The binder covered a helical patch of the UPF0147 protein KGY66_07345, from a Thermoplasmatota archaeon, where a tryptophan and a leucine lay among polar and charged side chains.

Target sequence: MTDVDEKLKDVCKLMDEIKEDNSIPRNIREGADECNELLLESNDELDVRIASSIFKLQDLADDPNIPLHGRTLIWNVISKLESIKEEESS

Starting minibinder, 91 residues: SLDREARRKGRNLVSFAVEYLDHIRRYGDVNLDVLRHLLRALKQAFRRNKRILRAGASEDPADTRRIIRNLDEIIDDTEEELAAAEAAAAQ

Predicted complex (target, then binder):
């Protein structure tokens, strides 16, 4: 298992906190699950998988109904994905 | 629609940043990675809205100017909070 694969699994664990929090609207929790699939199960290149996930997460974070802790969790996920992208493009 | 999208995203980022900085100040619960990424996103939104205004591409220039001002102010606040959080972490 590569270092990148391990980092992606850690991000997906953080995304599971979103999935399992019933105070977060259902469409957001389902969107987080779709991001896990993009990161772990897609055959696309790593940078495409990460960019697609960040784009979707940014859109979910713009939802006015999401509580602060949920929005913060999404931004934490985005931050970690950006770090992985930067490490792999250098 | 690029104009409307840039204004919408700028407003949403300002709103989140205000709320998150308030949370940090009340509870002392800071995530440095979130704060750093938020600052980068705020600066991107600031630059994007300035480009749209300067190009004459805003459908509502008064609104765009207000958003730019709000972004400028919250960027300063976010930089101060980040500097304080980084100093505390270095100790």
């Amino acid at each position: 298992m590569t270092d990148v694969d391990e980092k992606l699994k850690d991000v997906c664990k953080l995304m599971d906190e979103i999935k399992e929090d019933n105070s977060i609207p259902r469409n957001i929790r389902e969107g987080a699950d779709e991001c896990n699939e993009l990161l772990l199960e897609s055959n696309d290149e790593l940078d495409v998988r990460i960019a697609s996930s960040i784009f979707k997460l940014q859109d979910l974070a713009d939802d006015p109904n999401i509580p602060l802790h949920g929005r913060t969790l999404i931004w934490n996920v985005i931050s970690k994905l950006e770090s992985i992208k930067e490490e792999e493009s250098s | 629609s690029l104009d409307r999208e840039a204004r919408r995203k700028g407003r949403n980022l300002v709103s989140f940043a205000v709320e998150y900085l308030d949370h940090i100040r009340r509870y002392g619960d800071v995530n440095l990675d979130v704060l750093r990424h938020l600052l980068r996103a705020l600066k991107q939104a600031f630059r994007r809205n300035k480009r749209i205004l300067r190009a004459g591409a805003s459908e509502d220039p008064a609104d765009t100017r207000r958003i730019i001002r709000n972004l400028d102010e919250i960027i300063d606040d976010t930089e101060e909070e980040l500097a304080a959080a980084e100093a505390a972490a270095a100790q």

Every structure and binding outcome here was computed, not measured. Substitutions always refer to the binder.

## Round 1: L13Q

Leu13, in the binder's first helix, rested on target Trp75. With L13Q, the binder was predicted to grip the target worse than the starting design did. No reliable pose emerged, but a polar amide probably covered the indole ring less well than leucine.

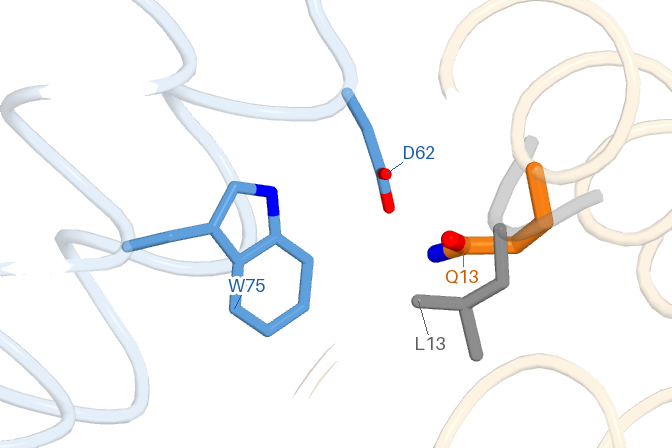
L13Q near target Asp62 and Trp75, with the old side chain gray, the new one orange and target residues blue. Here and below, any dashes link polar atoms that lie close in one sampled model; the text counts only contacts that most of the models share.

## Round 2: H37Y

H37Y replaced a second-helix histidine that touched target Trp75, Ser79 and Glu82. In simulations, the variant bound about as favorably as the running best and was not kept. Its placement was uncertain, leaving the larger ring's role unclear.

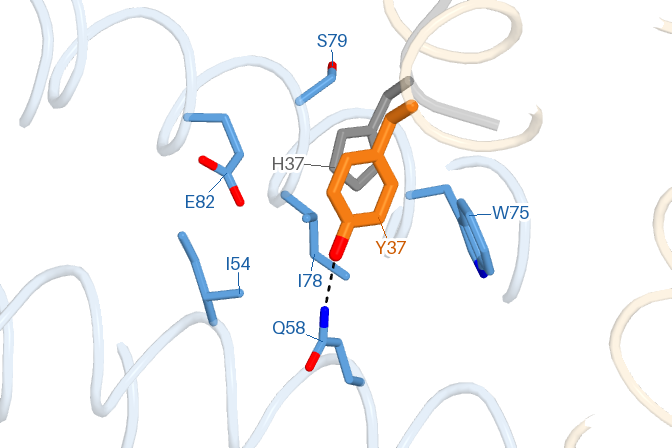
H37Y among target Gln58, Trp75, Ile78, Ser79 and Glu82.

## Round 3: L13K

L13K put lysine in place of the leucine against target Trp75. In predicted binding, it made the design inferior to the running best. The complex could not be modelled confidently, though charge, like the earlier amide, seemed a poor replacement for a nonpolar contact.

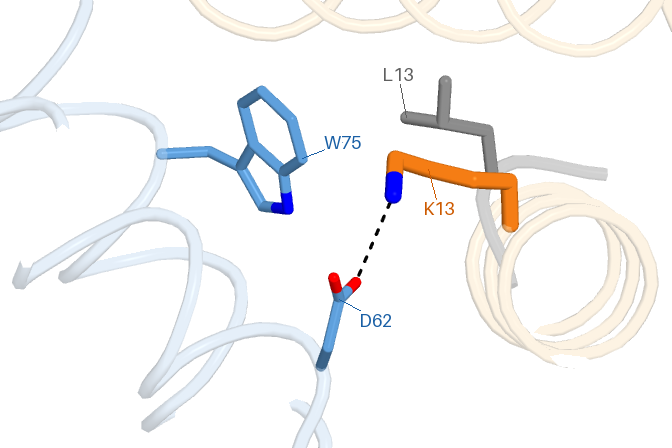
L13K beside target Asp62 and Trp75.

## Round 4: D33M and A41K

D33M and A41K altered the binder's second helix, where Asp33 grazed target Ser79 and Lys80, and Ala41 met target Trp75. Relative to the running best, the pair was predicted to disfavor complex formation. No dependable pose resulted. Lysine may have crowded the tryptophan, but neither substitution was tested alone.

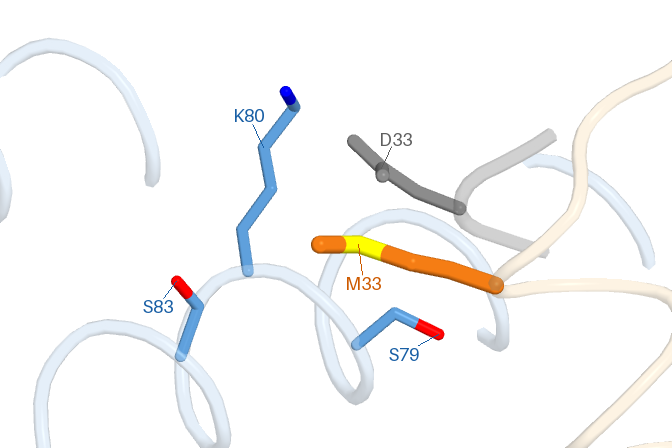
D33M near target Ser79, Lys80 and Ser83.

## Round 5: H37Q

H37Q exchanged the histidine facing target Trp75, Ser79 and Glu82 for glutamine. With it, the binder was predicted to grip far better, and this became the running best.

Gln37 kept those contacts and reached target Ile78. Elsewhere, binder Val34 gained contact with target Thr72, while binder Asn31 lost its hydrogen bond to target Asn76. A flexible chain with a polar tip plausibly suited this partly greasy, partly polar patch.

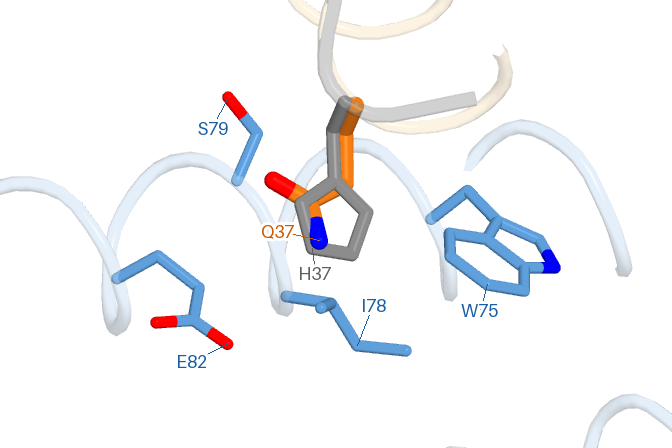
H37Q with target Trp75, Ile78, Ser79 and Glu82.

## Round 6: F16Q

F16Q removed a first-helix ring that lay against target Leu68, Arg71 and Trp75. The simulated variant bound far less favorably than the running best. It had no trustworthy pose, perhaps because this arrangement depended on the ring's broad packing surface.

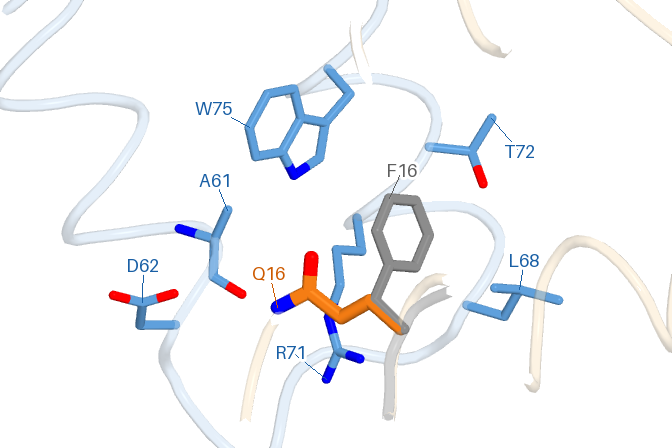
F16Q laid onto the earlier design's pose, near target Leu68, Arg71 and Trp75.

## Round 7: L13I and Y20I

L13I and Y20I changed two first-helix residues, the leucine on target Trp75 and the tyrosine on target Thr72. Together they made the design far inferior to the running best in computed binding. The geometry remained unresolved. Isoleucine branches close to the backbone and may have fitted the helix or interface poorly, though the two effects could not be separated.

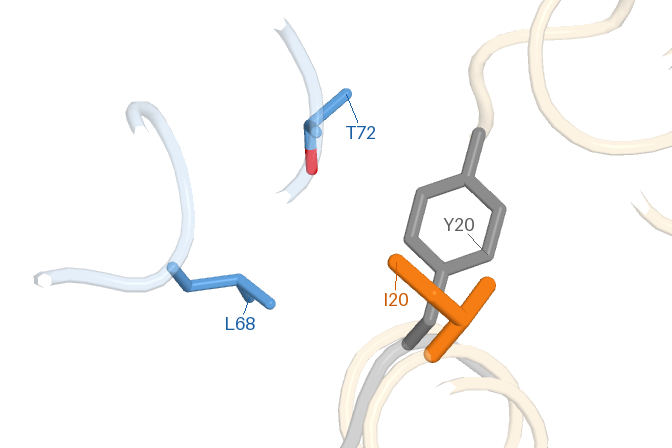
Y20I beside target Leu68 and Thr72.

## Round 8: F16R

F16R swapped the ring contacting target Leu68, Arg71 and Trp75 for arginine. Relative to the running best, it was predicted to strongly disfavor complex formation. No clear binding arrangement appeared. Lost packing and a positive charge near target Arg71 were both plausible causes.

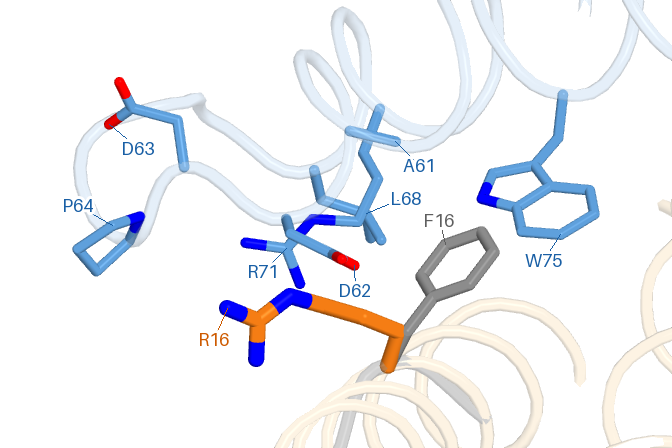
F16R overlaid on the earlier design's pose, near target Asp62, Leu68, Arg71 and Trp75.

## Round 9: Q37M

Q37M replaced the glutamine touching target Trp75, Ile78, Ser79 and Glu82. With methionine, the binder's modelled grip was worse.

Met37 touched the same residues. Binder Asn31 regained its hydrogen bond to target Asn76, and binder Leu38 met target Trp75. A backbone hydrogen bond between binder Asp33 and target Ser79 disappeared, as did a like-charge approach between binder Glu5 and target Asp59. These mixed changes gave no clear explanation, although a polar tip may have been preferable beside the target's serine and glutamate.

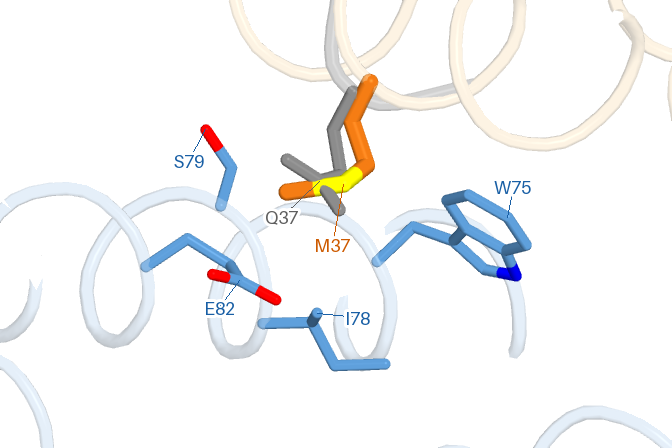
Q37M against target Trp75, Ile78, Ser79 and Glu82.

## Round 10: N12I and Y20F

N12I and Y20F stripped polar groups from the binder's first helix, where Asn12 touched target Asp62 and Tyr20 touched target Thr72. In simulations, the variant bound far less favorably than the running best. It could not be placed reliably. A greasy group beside the aspartate, the missing hydroxyl, or both could have been responsible.

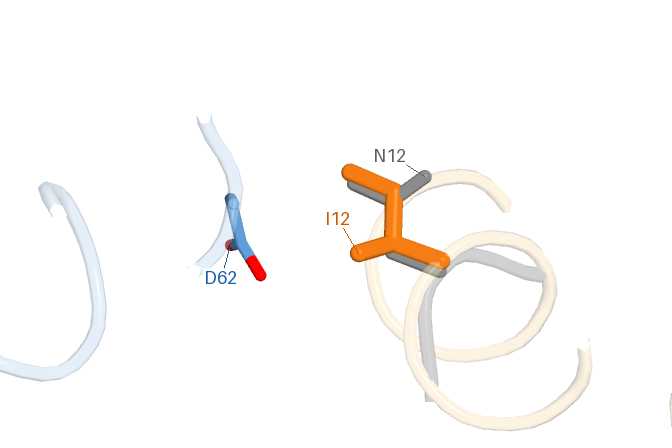
N12I laid onto the earlier design's pose, beside target Asp62.

## Round 11: K9Y and Q37H

K9Y removed a first-helix lysine salt-bridged to target Asp59 and Asp62, while Q37H replaced the glutamine on target Trp75, Ile78, Ser79 and Glu82. The pair left predicted binding far inferior to that of the running best. No credible pose emerged. Undoing round 5 probably hurt, and losing the positive charge may have added to the cost.

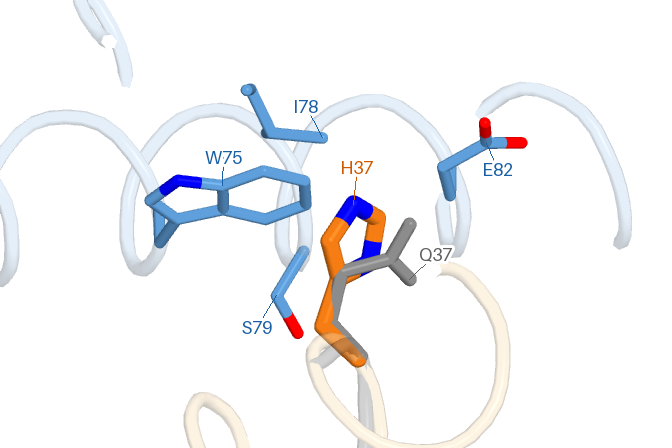
Q37H overlaid on the earlier design's pose, with target Trp75, Ile78, Ser79 and Glu82.

## Round 12: R8H

R8H replaced a first-helix arginine that formed a salt bridge with target Asp62. It seemed to leave modelled complex formation essentially unaffected and was not carried forward. His8 made no lasting target contact, and binder Glu5 no longer sat close to target Asp59. Either the bridge contributed little or reduced repulsion offset its loss.

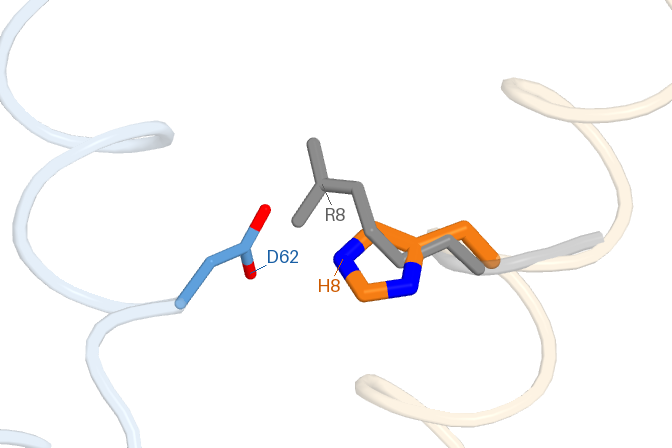
R8H near target Asp62.

## Round 13: A85L

A85L enlarged a third-helix alanine that had no persistent contact with the target. With it, the binder was predicted to grip better, and it became the running best. Leu85 also stayed off the interface, while the backbone hydrogen bond between binder Asp33 and target Ser79 was lost. The contacts did not explain the gain.

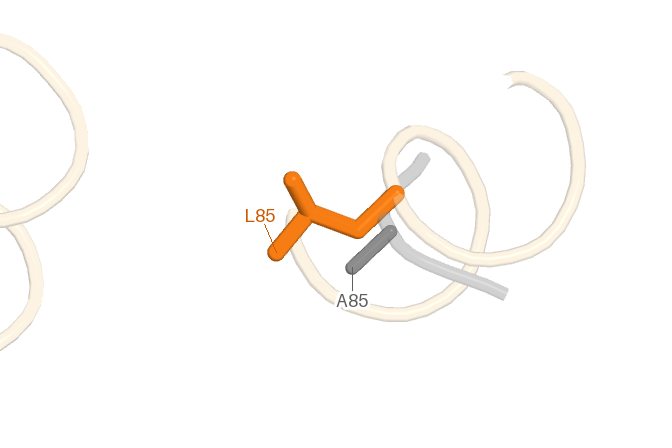
A85L, with no target residue close enough to be drawn.

## Round 14: N12Q and F16S

N12Q lengthened the side chain against target Asp62, and F16S removed the ring on target Leu68, Arg71 and Trp75. The simulated variant bound far less favorably than the running best. Its pose was uncertain. Serine probably left a packing gap, although the glutamine's share was unknown.

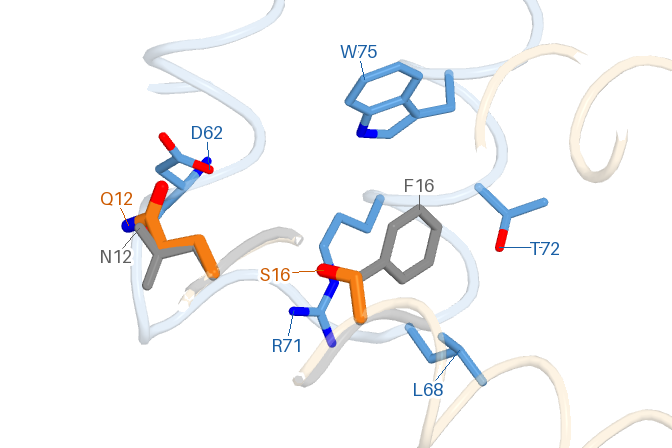
F16S and N12Q laid onto the earlier design's pose, near target Asp62, Leu68, Arg71 and Trp75.

## Round 15: F16Q

F16Q again replaced the ring against target Leu68, Arg71 and Trp75, now in a binder carrying Leu85. In computed binding, it made the design far inferior to the running best. As in round 6, no reliable pose appeared, suggesting that the leucine could not compensate for lost packing.

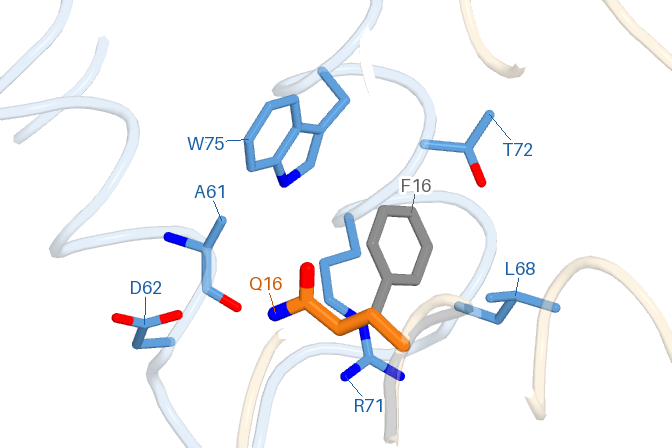
F16Q overlaid on the earlier design's pose, near target Asp62, Leu68, Arg71 and Trp75.

## Round 16: F16Q and Q37Y

F16Q took away the ring on target Leu68, Arg71 and Trp75, while Q37Y replaced the glutamine on target Trp75, Ile78, Ser79 and Glu82. Relative to the running best, the pair was predicted to favor complex formation, and both were carried forward.

Binder Gln16 hydrogen-bonded to target Asp62 and lay against target Arg71 and Trp75. Binder Tyr37 hydrogen-bonded to target Gln58 and touched target Trp75, Ile78 and Glu82. Target Trp75 traded binder Leu13 and Ala41 for binder Tyr20 and Leu38. Tyr20 also reached target Leu68, and binder Val34 left target Thr72.

F16Q alone had been very costly, and tyrosine at position 37 had earlier only matched histidine, so the substitutions appeared to depend on each other. Adding a ring on one helix while removing one from the other may have let the binder settle differently around the tryptophan.

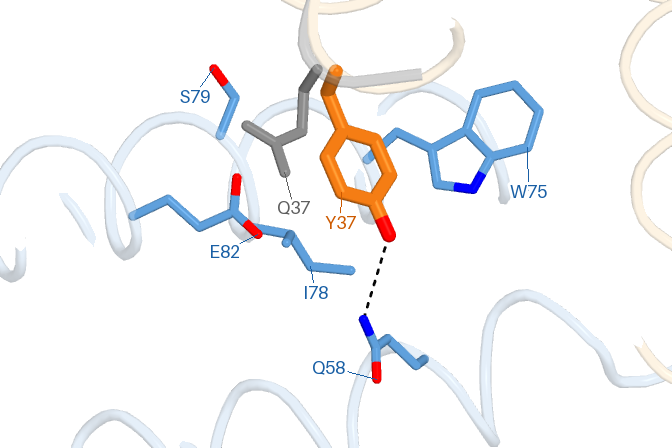
Q37Y among target Gln58, Trp75, Ile78, Ser79 and Glu82.

## Round 17: Y37F

Y37F removed the hydroxyl from the tyrosine that hydrogen-bonded to target Gln58 and touched target Trp75, Ile78 and Glu82. With it, the binder was predicted to grip worse, and the running best stood. Phe37 retained only target Trp75 and Ile78, suggesting that the hydroxyl mattered for engaging the patch's polar residues.

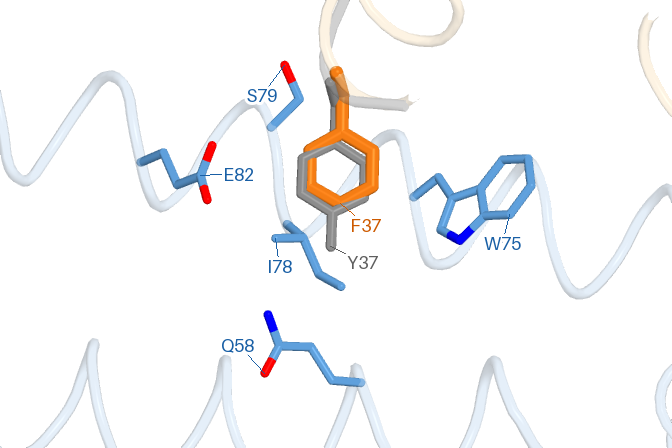
Y37F with target Gln58, Trp75, Ile78, Ser79 and Glu82.

## The design and its interface

The overall best came from round 16. It carried F16Q, H37Y and A85L relative to the start and was predicted to bind far better, with a confidently modelled interface.

Final sequence: SLDREARRKGRNLVSQAVEYLDHIRRYGDVNLDVLRYLLRALKQAFRRNKRILRAGASEDPADTRRIIRNLDEIIDDTEEELAALEAAAAQ

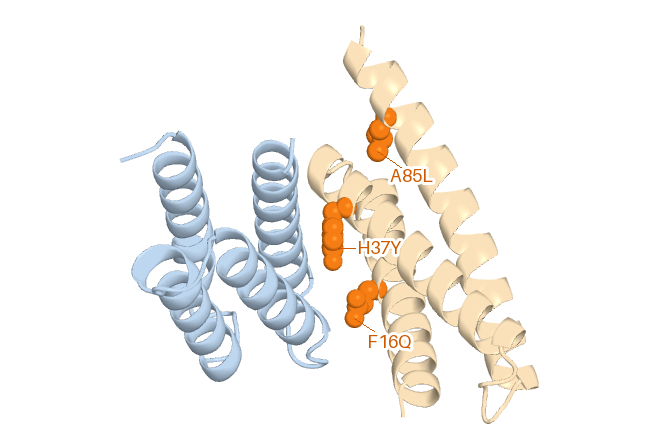
The final complex, with the target pale blue, the binder pale orange and side chains that differ from the start as orange spheres.

The predictions favored surrounding target Trp75, finally with binder positions 16, 20, 34, 37 and 38. Positions 16 and 37 did best as one aromatic ring and one glutamine, either Phe16 with Gln37 or, better still, Gln16 with Tyr37. Position 37 favored packing combined with a polar tip, since glutamine beat methionine and tyrosine beat phenylalanine.

Around that center, binder Glu19, Tyr20 and His23 covered target Leu68. Binder Arg8, Asn12 and Gln16 gave target Asp62 charged or hydrogen-bonding partners, although Arg8 had been replaceable when tested. Salt bridges, never probed by substitution, joined binder Glu19 to target Arg71 and binder Arg40 to target Glu82. Binder Leu85 helped for no evident reason.

The predictions argued against removing binder Phe16 without the accompanying tyrosine, and against polar or charged residues at position 13 while it touched the tryptophan. Less certainly, since these came only from paired substitutions, they favored keeping binder Lys9, Asn12 and Tyr20 and avoiding lysine at position 41.